Mutating a minibinder against a Bacteroidota peptidase

The target is a peptidase from Bacteroidota: MIDMSIHSGKKRFMVWSFNENKISQQGLVTHGCGNNGWSGDNTRTSPEFSNTCDSHCSSLGKYKVAERGYSQWGINIKYLLYGLDSSNSNALKRTIVLHSWEAVTDEEIFPNGSAESWGCPAVSNNYMLKLDELLKASDKPLLLWIIN

The starting minibinder is: GRYLGIEANMEVFPVKQNGKPYSVINFYLKSKDDLLKLVKKFKKEVSKSSLPKFKLNYKWEDGPPVMSLTIKRENGEELKKYVESLQN

This is the structural model for those sequences.
Amino acid sequence: MIDMSIHSGKKRFMVWSFNENKISQQGLVTHGCGNNGWSGDNTRTSPEFSNTCDSHCSSLGKYKVAERGYSQWGINIKYLLYGLDSSNSNALKRTIVLHSWEAVTDEEIFPNGSAESWGCPAVSNNYMLKLDELLKASDKPLLLWIIN
Amino acid sequence: GRYLGIEANMEVFPVKQNGKPYSVINFYLKSKDDLLKLVKKFKKEVSKSSLPKFKLNYKWEDGPPVMSLTIKRENGEELKKYVESLQN
């Protein structure tokens, strides 16, 4: 689960363990920059959400975490994301993917914000390694849920 | 700003990886072509310098075109001052 109402400098990407009934992992994650170019205080604290192609916004809703692939970014791993809601139905067409990025740190940096993307959820290299182990080991597709 | 004659936006991020502190300096470009031009020019300029060791990466797929410099945080200010000296 990614809670976009939380500042991007705080750990807002949580993994829920149903066996332990608790958060088992958490980390920083990017959101899309929208129309504010690369970054700005407004987009870091008050991101815009959109399903529109080329909006550079994140899209709220449920995603199926799908195929593993190569990314130019971070540790070179990505997972395709299929939008399961009307709010994120264009995710695959928009190439919204889960990946890692060197500019995303392991520790909270609040009040500083994380780097912004063009809509992809990007995490630290180490957090991606942990997520990749989870995702590779699962027999069933996992749910990624982006809320605000 | 303009770096080595190419328009780019620079941001600096403090990063820790496995408890080890780094600085990441990102240059965002308007296009893949501008990115590749900046990378080429920057590599040439750096070869004339005596900077501490750093890593250069660049990418343009699934996001903005960006050149990234990663250096131990203790040397981050020195690298930042160097790249600012390349501003036109």

Every structure and outcome here comes from computational prediction, not from an experiment.

1. Q: Briefly, what does K59Y do to binding? A: It improves predicted binding, and the variant becomes the parent sequence. On the binder's fourth strand, Lys59 lies against target Gln72 and Trp73 and forms a salt bridge with Glu102. Tyrosine keeps the first two contacts, hydrogen-bonds to Glu102 and also reaches target Trp101. An aromatic ring with a polar tip plausibly suits this mix of tryptophans and an acid, although neighbouring contacts shift too.

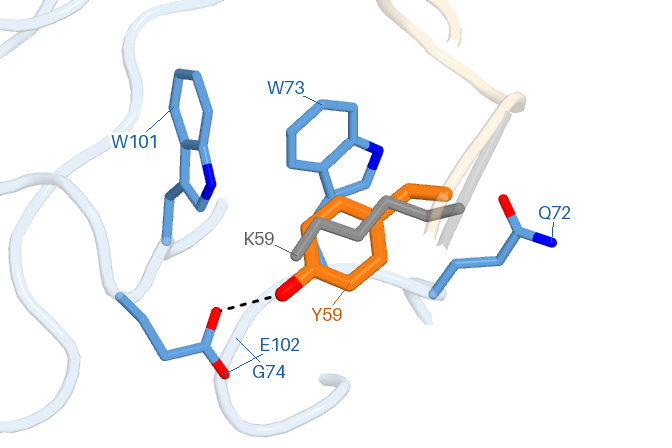
K59Y beside target Gln72, Trp73, Trp101 and Glu102, with the old side chain gray, the new one orange and target residues blue. Throughout, dashed lines are the polar contacts of just the one model drawn; the text follows the consensus of the predictions, so the two can differ.

2. Q: Is complex formation favoured or disfavoured by S68N? A: It is predicted to be favoured, so Asn68 joins the parent sequence. Ser68, on the binder's fifth strand, only grazes target Trp101. The longer asparagine also brushes Glu102 and Ala103, but such faint contacts do not clearly explain the gain.

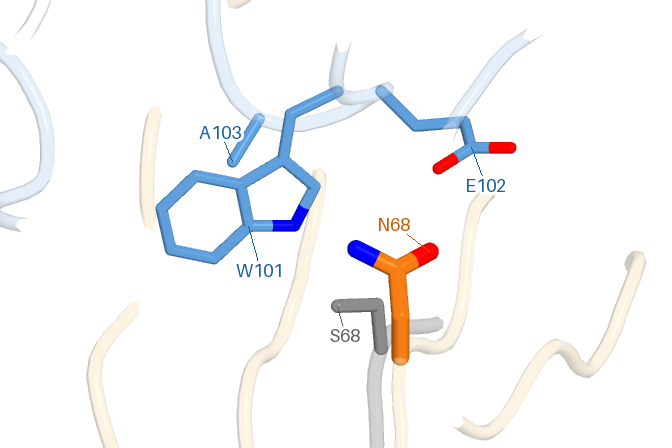
S68N near target Trp101, Glu102 and Ala103.

3. Q: What impact does N68I have on binding strength? A: Predicted strength decreases, and Asn68 stays. Isoleucine replaces asparagine's light contacts with firmer packing against target Trp101, while binder Tyr59 loses that tryptophan and gains contacts with target Gly74 and Glu102. A branched, nonpolar side chain may fit this partly polar spot less well.

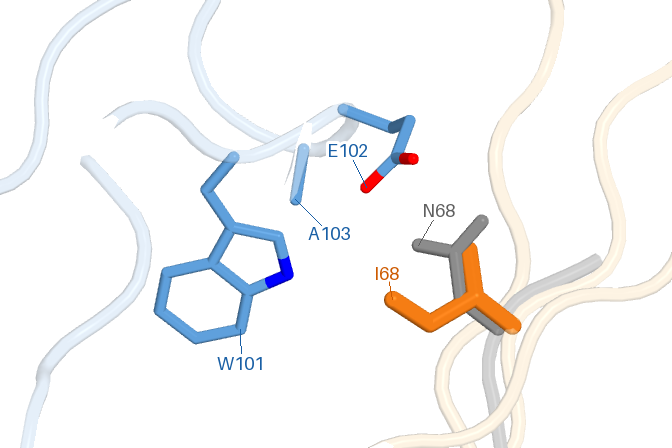
N68I with target Trp101, Glu102 and Ala103.

4. Q: Might the N26V variant be expected to bind more poorly? A: No; predicted binding is similar, and the parent sequence is kept. Asn26, on the binder's third strand, skims target Trp101 and Ala103. Valine settles against Trp101, and binder Asn68 gains a hydrogen bond to the same residue, but binder Tyr59 loses its hold there. The gains and losses may simply cancel.

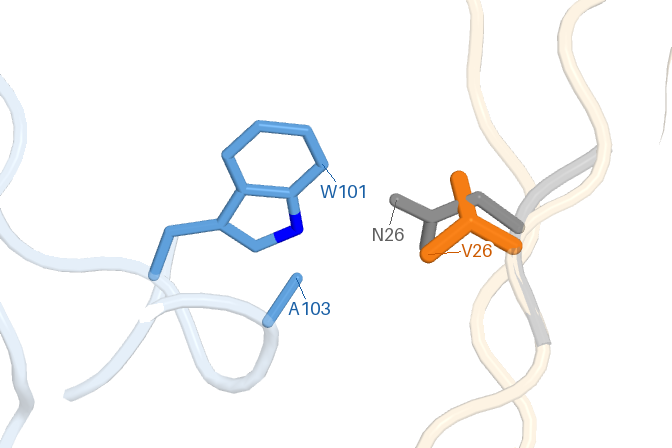
N26V next to target Trp101 and Ala103.

5. Q: Is binding gained or reduced with W60H? A: It is predicted to be reduced, so the mutation is dropped. Trp60, in a binder loop, rests against target Gln72 and hydrogen-bonds to it through the backbone. Histidine preserves the bond but loses the packing, which suggests that its smaller ring cannot replace tryptophan's broad surface.

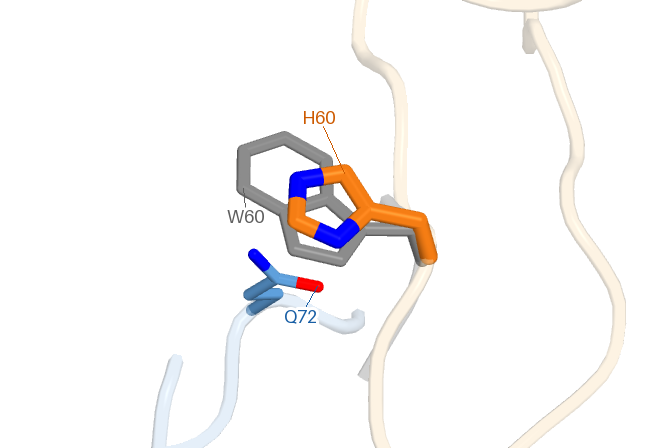
W60H beside target Gln72.

6. Q: Is the N18I variant predicted to improve on the parent sequence? A: No, it is a large step backward. From a binder loop, Asn18 makes a backbone hydrogen bond to target Asp106 and another hydrogen bond to Asn126. Isoleucine's side chain cannot form such bonds, so a polar anchor is probably lost. The variant cannot be placed reliably on the target, leaving its contacts unknown.

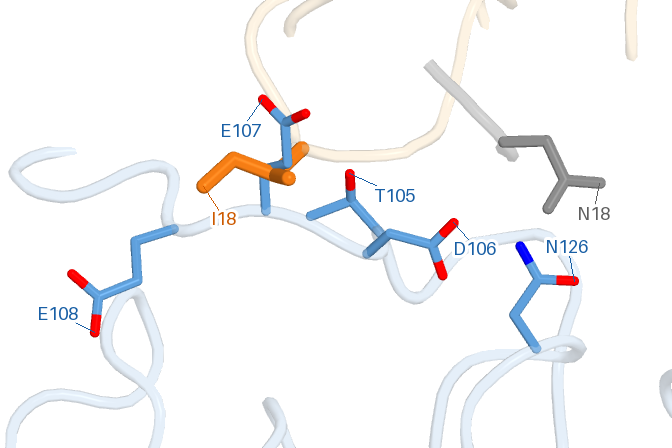
N18I laid onto the parent's pose, near target Asp106, Glu107 and Asn126.

7. Q: In short, how does V15I+K16G affect binding? A: It severely impairs predicted binding, and neither mutation is kept. On the binder's second strand, Val15 sits against target Ala103 and Thr105, while Lys16 makes backbone hydrogen bonds to Thr105 and Asp106 and a salt bridge with Glu107. No dependable complex emerges for the variant. Glycine removes the charge and may loosen the strand, and isoleucine may crowd its neighbours, but their effects cannot be separated.

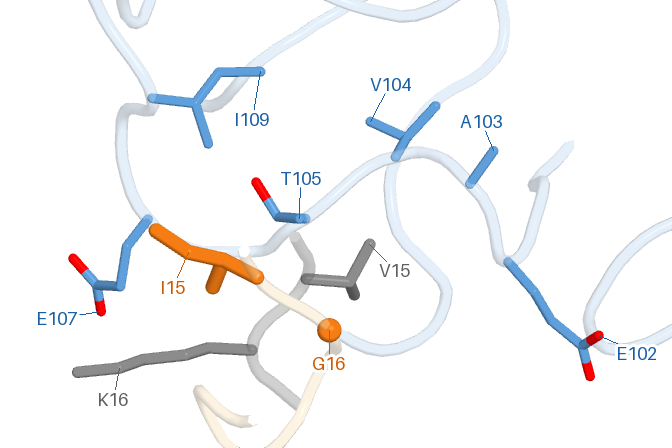
V15I+K16G alongside target Ala103, Thr105 and Glu107.

8. Q: Does D62P favour or disfavour complex formation? A: The prediction strongly disfavours it, and the parent sequence stands. Binder loop residue Asp62 pairs with the positive charge of target Lys78 and touches Val97. Proline has no charge and restricts the backbone. Either could matter, but the modelled arrangement is too uncertain to tell.

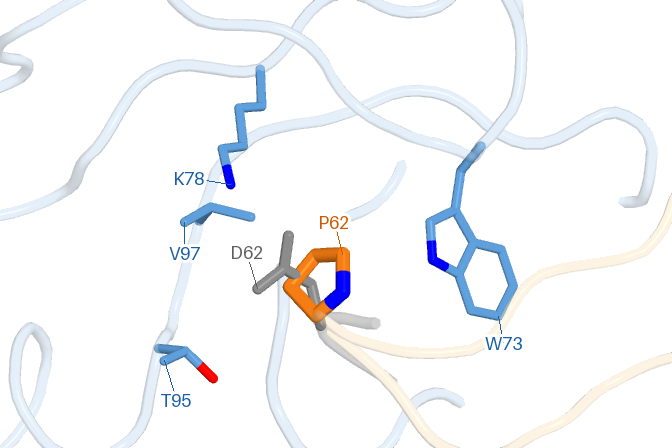
D62P superimposed on the parent's pose, with target Trp73, Lys78, Thr95 and Val97.

9. Q: How does P64V affect binding strength? A: Computed strength falls sharply, so Pro64 stays. This binder loop proline nestles against target Trp73 and Trp118, while the valine variant finds no convincing placement. Proline rings stack well on aromatic faces and also constrain a loop's shape. Valine, though similarly small and nonpolar, may do neither job as well.

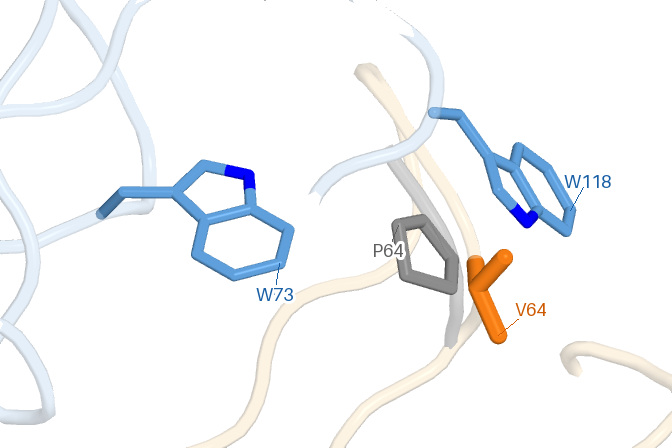
P64V laid onto the parent's pose, beside target Trp73 and Trp118.

10. Q: Should we expect poorer binding from E11H+P64A? A: Yes, much poorer binding is expected, and the pair is discarded. Glu11, on the binder's second strand, forms a salt bridge with target Arg44 and a hydrogen bond to Ser39. Histidine loses both, instead bonding to the backbone of target Trp38 and lying along Trp38, Ser39 and Gly40. Binder Ala64 keeps target Trp118 but trades Trp73 for Trp38. The missing charge pair and the missing proline could both contribute.

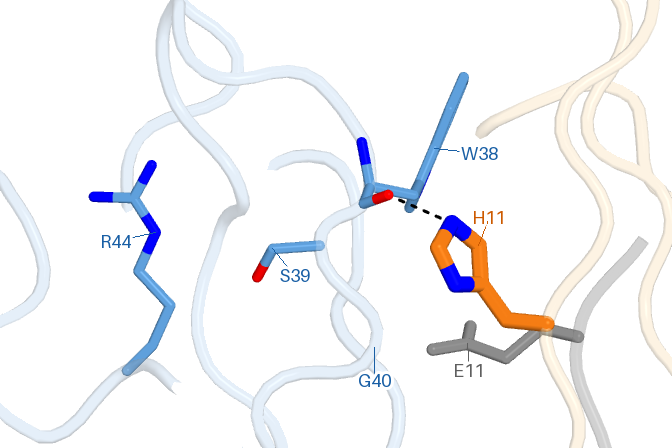
E11H among target Trp38, Ser39, Gly40 and Arg44.

11. Q: Does N57R bring a gain or a reduction in binding? A: Neither; predicted binding is about the same, and Asn57 remains. On the binder's fourth strand, asparagine scarcely reaches target Glu102, whereas arginine lies against it and forms a salt bridge. The contacts do not explain the lack of benefit, though the cost of pulling charged groups out of water can offset their attraction.

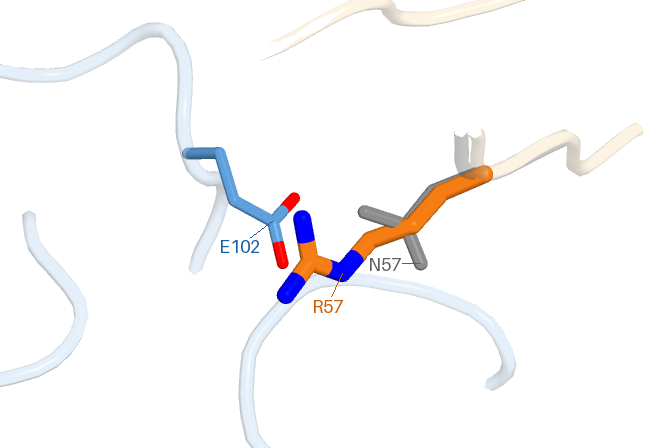
N57R beside target Glu102.

12. Q: Is Q17F+Y28S predicted to be an improvement on the parent sequence? A: No, it fares far worse. Gln17, on the binder's second strand, lightly touches target Glu102, Asp106 and Asn126, and Tyr28, on the third, leans on target Trp38. The variant yields no trustworthy structure of the complex. Serine may forfeit the aromatic packing, and phenylalanine may be ill suited to polar neighbours, but neither is tested alone.

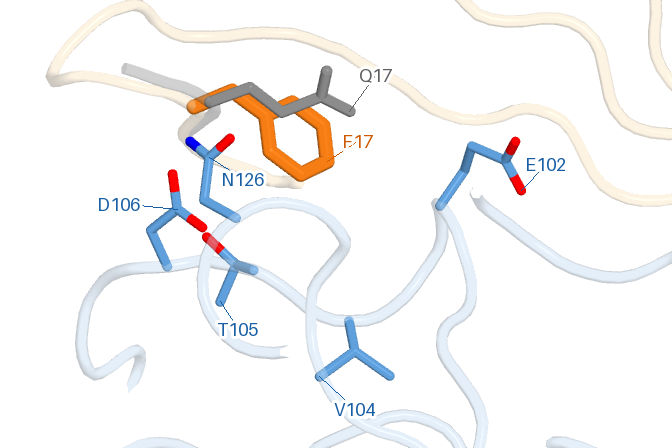
Q17F near target Glu102, Asp106 and Asn126.

13. Q: Briefly, what does F13E+G63F mean for binding? A: It greatly impairs predicted binding, and both mutations are dropped. In the parent sequence, Phe13 on the second strand contacts target Arg44 and Ala115, while loop residue Gly63 just brushes target Trp73 and Trp118. How the variant would sit is unclear. Replacing a ring with a charge could cost packing, while replacing glycine with a bulky residue could strain the loop.

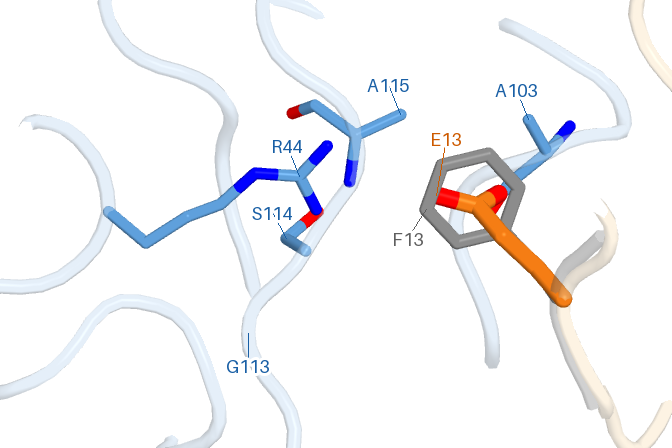
F13E overlaid on the parent's pose, with target Arg44, Ala103 and Ala115.

14. Q: Is the complex favoured or disfavoured by E11I+Q17Y? A: It is predicted to be heavily disfavoured, so the parent sequence is unchanged. Binder Ile11 touches target Trp38 but gives up glutamate's bonds to Arg44 and Ser39. Binder Tyr17 retains only a glancing contact with target Glu102. Both variants lacking Glu11 do badly, which points toward its salt bridge, but each carries a second mutation.

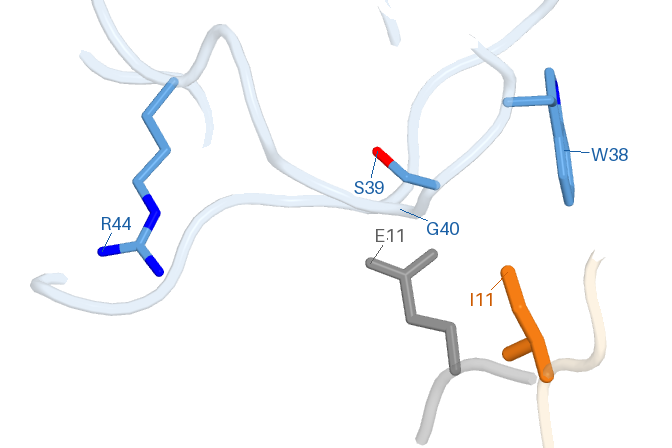
E11I with target Trp38, Ser39, Gly40 and Arg44.

15. Q: What is the impact of W60D on binding strength? A: Modelled strength decreases, and Trp60 is retained. Aspartate keeps the binder's backbone hydrogen bond to target Gln72 and adds another hydrogen bond to it, yet loses tryptophan's packing. As with histidine, the likely lesson is that covering Gln72 matters, and an extra polar bond does not compensate.

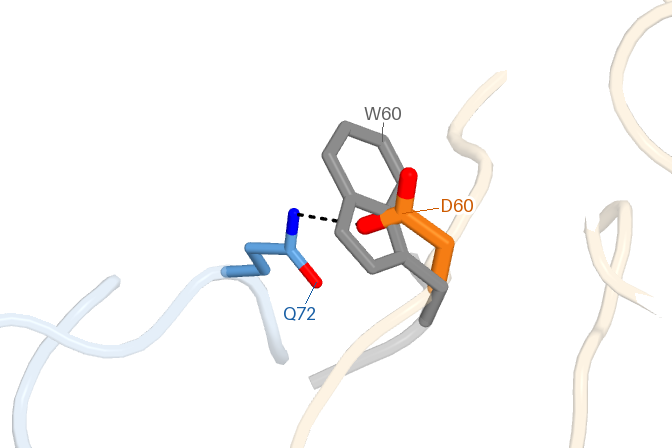
W60D next to target Gln72.

16. Q: Might Y59H be expected to weaken binding? A: Yes, weaker binding is expected, so Tyr59 stays. Histidine still meets target Gln72, Trp73 and Trp101 and keeps the parent's hydrogen bond to Trp101, but the bond to Glu102 disappears. Tyrosine's longer reach may be the difference, although binder Val66 also loses contact with target Trp73.

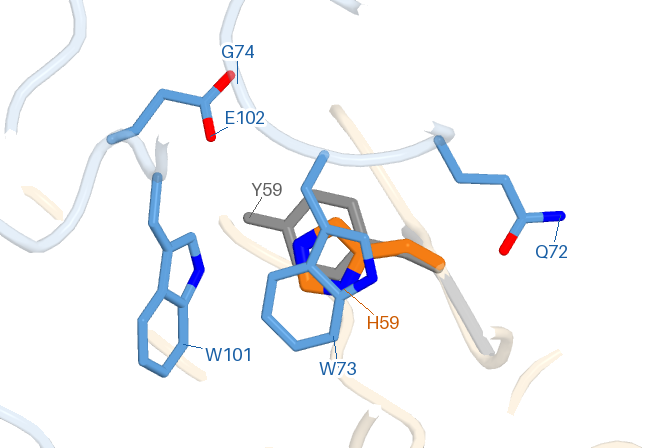
Y59H among target Gln72, Trp73, Trp101 and Glu102.

17. Q: Is binding gained or reduced with N68Q? A: It is reduced in the prediction, and the mutation is not kept. Where binder Asn68 makes only light contact, glutamine hydrogen-bonds to target Trp101 and Glu102. Other contacts come and go, and together they offer no clear explanation. The longer, more flexible side chain may cost more to hold in place than its bonds return.

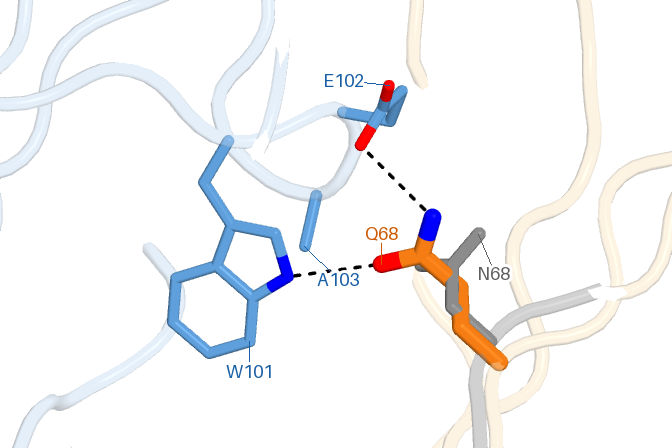
N68Q near target Trp101, Glu102 and Ala103.

18. Q: Is N26A+D62E predicted to improve on the parent sequence? A: Yes, it is an improvement, and both mutations are carried forward. Binder Glu62 preserves aspartate's salt bridge with target Lys78 and its contact with Val97, and now packs against Lys78 as well. Binder Ala26 only grazes target Trp101, while binder Phe13, Val24 and Tyr28 gain contacts and Tyr59 lets go of that tryptophan. The longer acid may fit better, or alanine may give its neighbours room; the credit belongs to the pair.

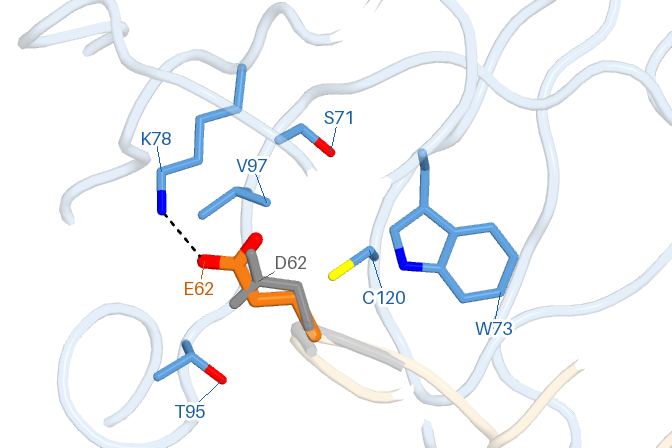
D62E beside target Trp73, Lys78, Thr95 and Val97.

19. Q: In brief, what does W60L+E61Q do to binding? A: It impairs predicted binding, and the parent sequence stands. Both binder loop positions keep their backbone hydrogen bonds, Leu60 to target Gln72 and Gln61 to target Gln72 and Trp73. Neither packs against Gln72 as the old side chains do. This echoes the other Trp60 replacements, although E61Q may share responsibility.

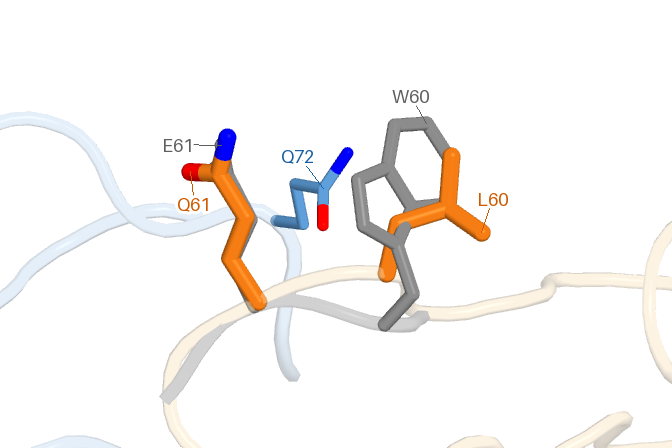
W60L+E61Q alongside target Gln72.

The best design overall carries N26A+K59Y+D62E+S68N. It is predicted to bind far better than the starting design, and its interface is modelled with confidence.

Its sequence is: GRYLGIEANMEVFPVKQNGKPYSVIAFYLKSKDDLLKLVKKFKKEVSKSSLPKFKLNYYWEEGPPVMNLTIKRENGEELKKYVESLQN

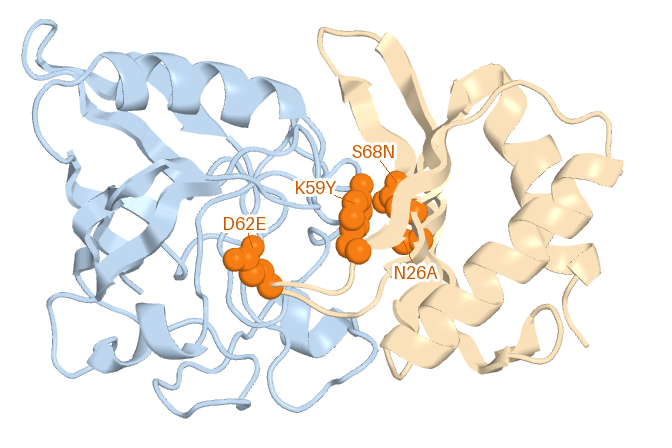
The whole final complex, with the target pale blue, the binder pale orange and the side chains that differ from the start as orange spheres.

So what does this target want? Around its tryptophans, the predictions favour rings on the binder: Tyr28 against target Trp38 and Trp101, Pro64 against Trp73 and Trp118, and Tyr59 against Trp73, with a hydroxyl that can reach target Glu102. They also favour a broad side chain at binder position 60, where tryptophan covers target Gln72. Binder Phe13, Val15 and Val24 supply nonpolar packing around target Ala103.

The favoured designs also match the target's charges, with binder Glu11 facing Arg44, Lys16 facing Glu107 and an acid at position 62 facing Lys78, though the evidence for the first two comes from double mutations. Binder Lys16 and Asn18 add backbone hydrogen bonds to target Asp106, and Asn18 also bonds to target Asn126. At binder position 68, asparagine is preferred to serine, isoleucine and glutamine, while position 26 tolerates small nonpolar residues.

The predictions argue against making the polar anchors hydrophobic, shrinking binder Tyr59 or Trp60, introducing proline at position 62 or removing it from position 64. They also caution against chasing contacts for their own sake, since an added hydrogen bond or salt bridge can leave predicted binding unchanged or weaker.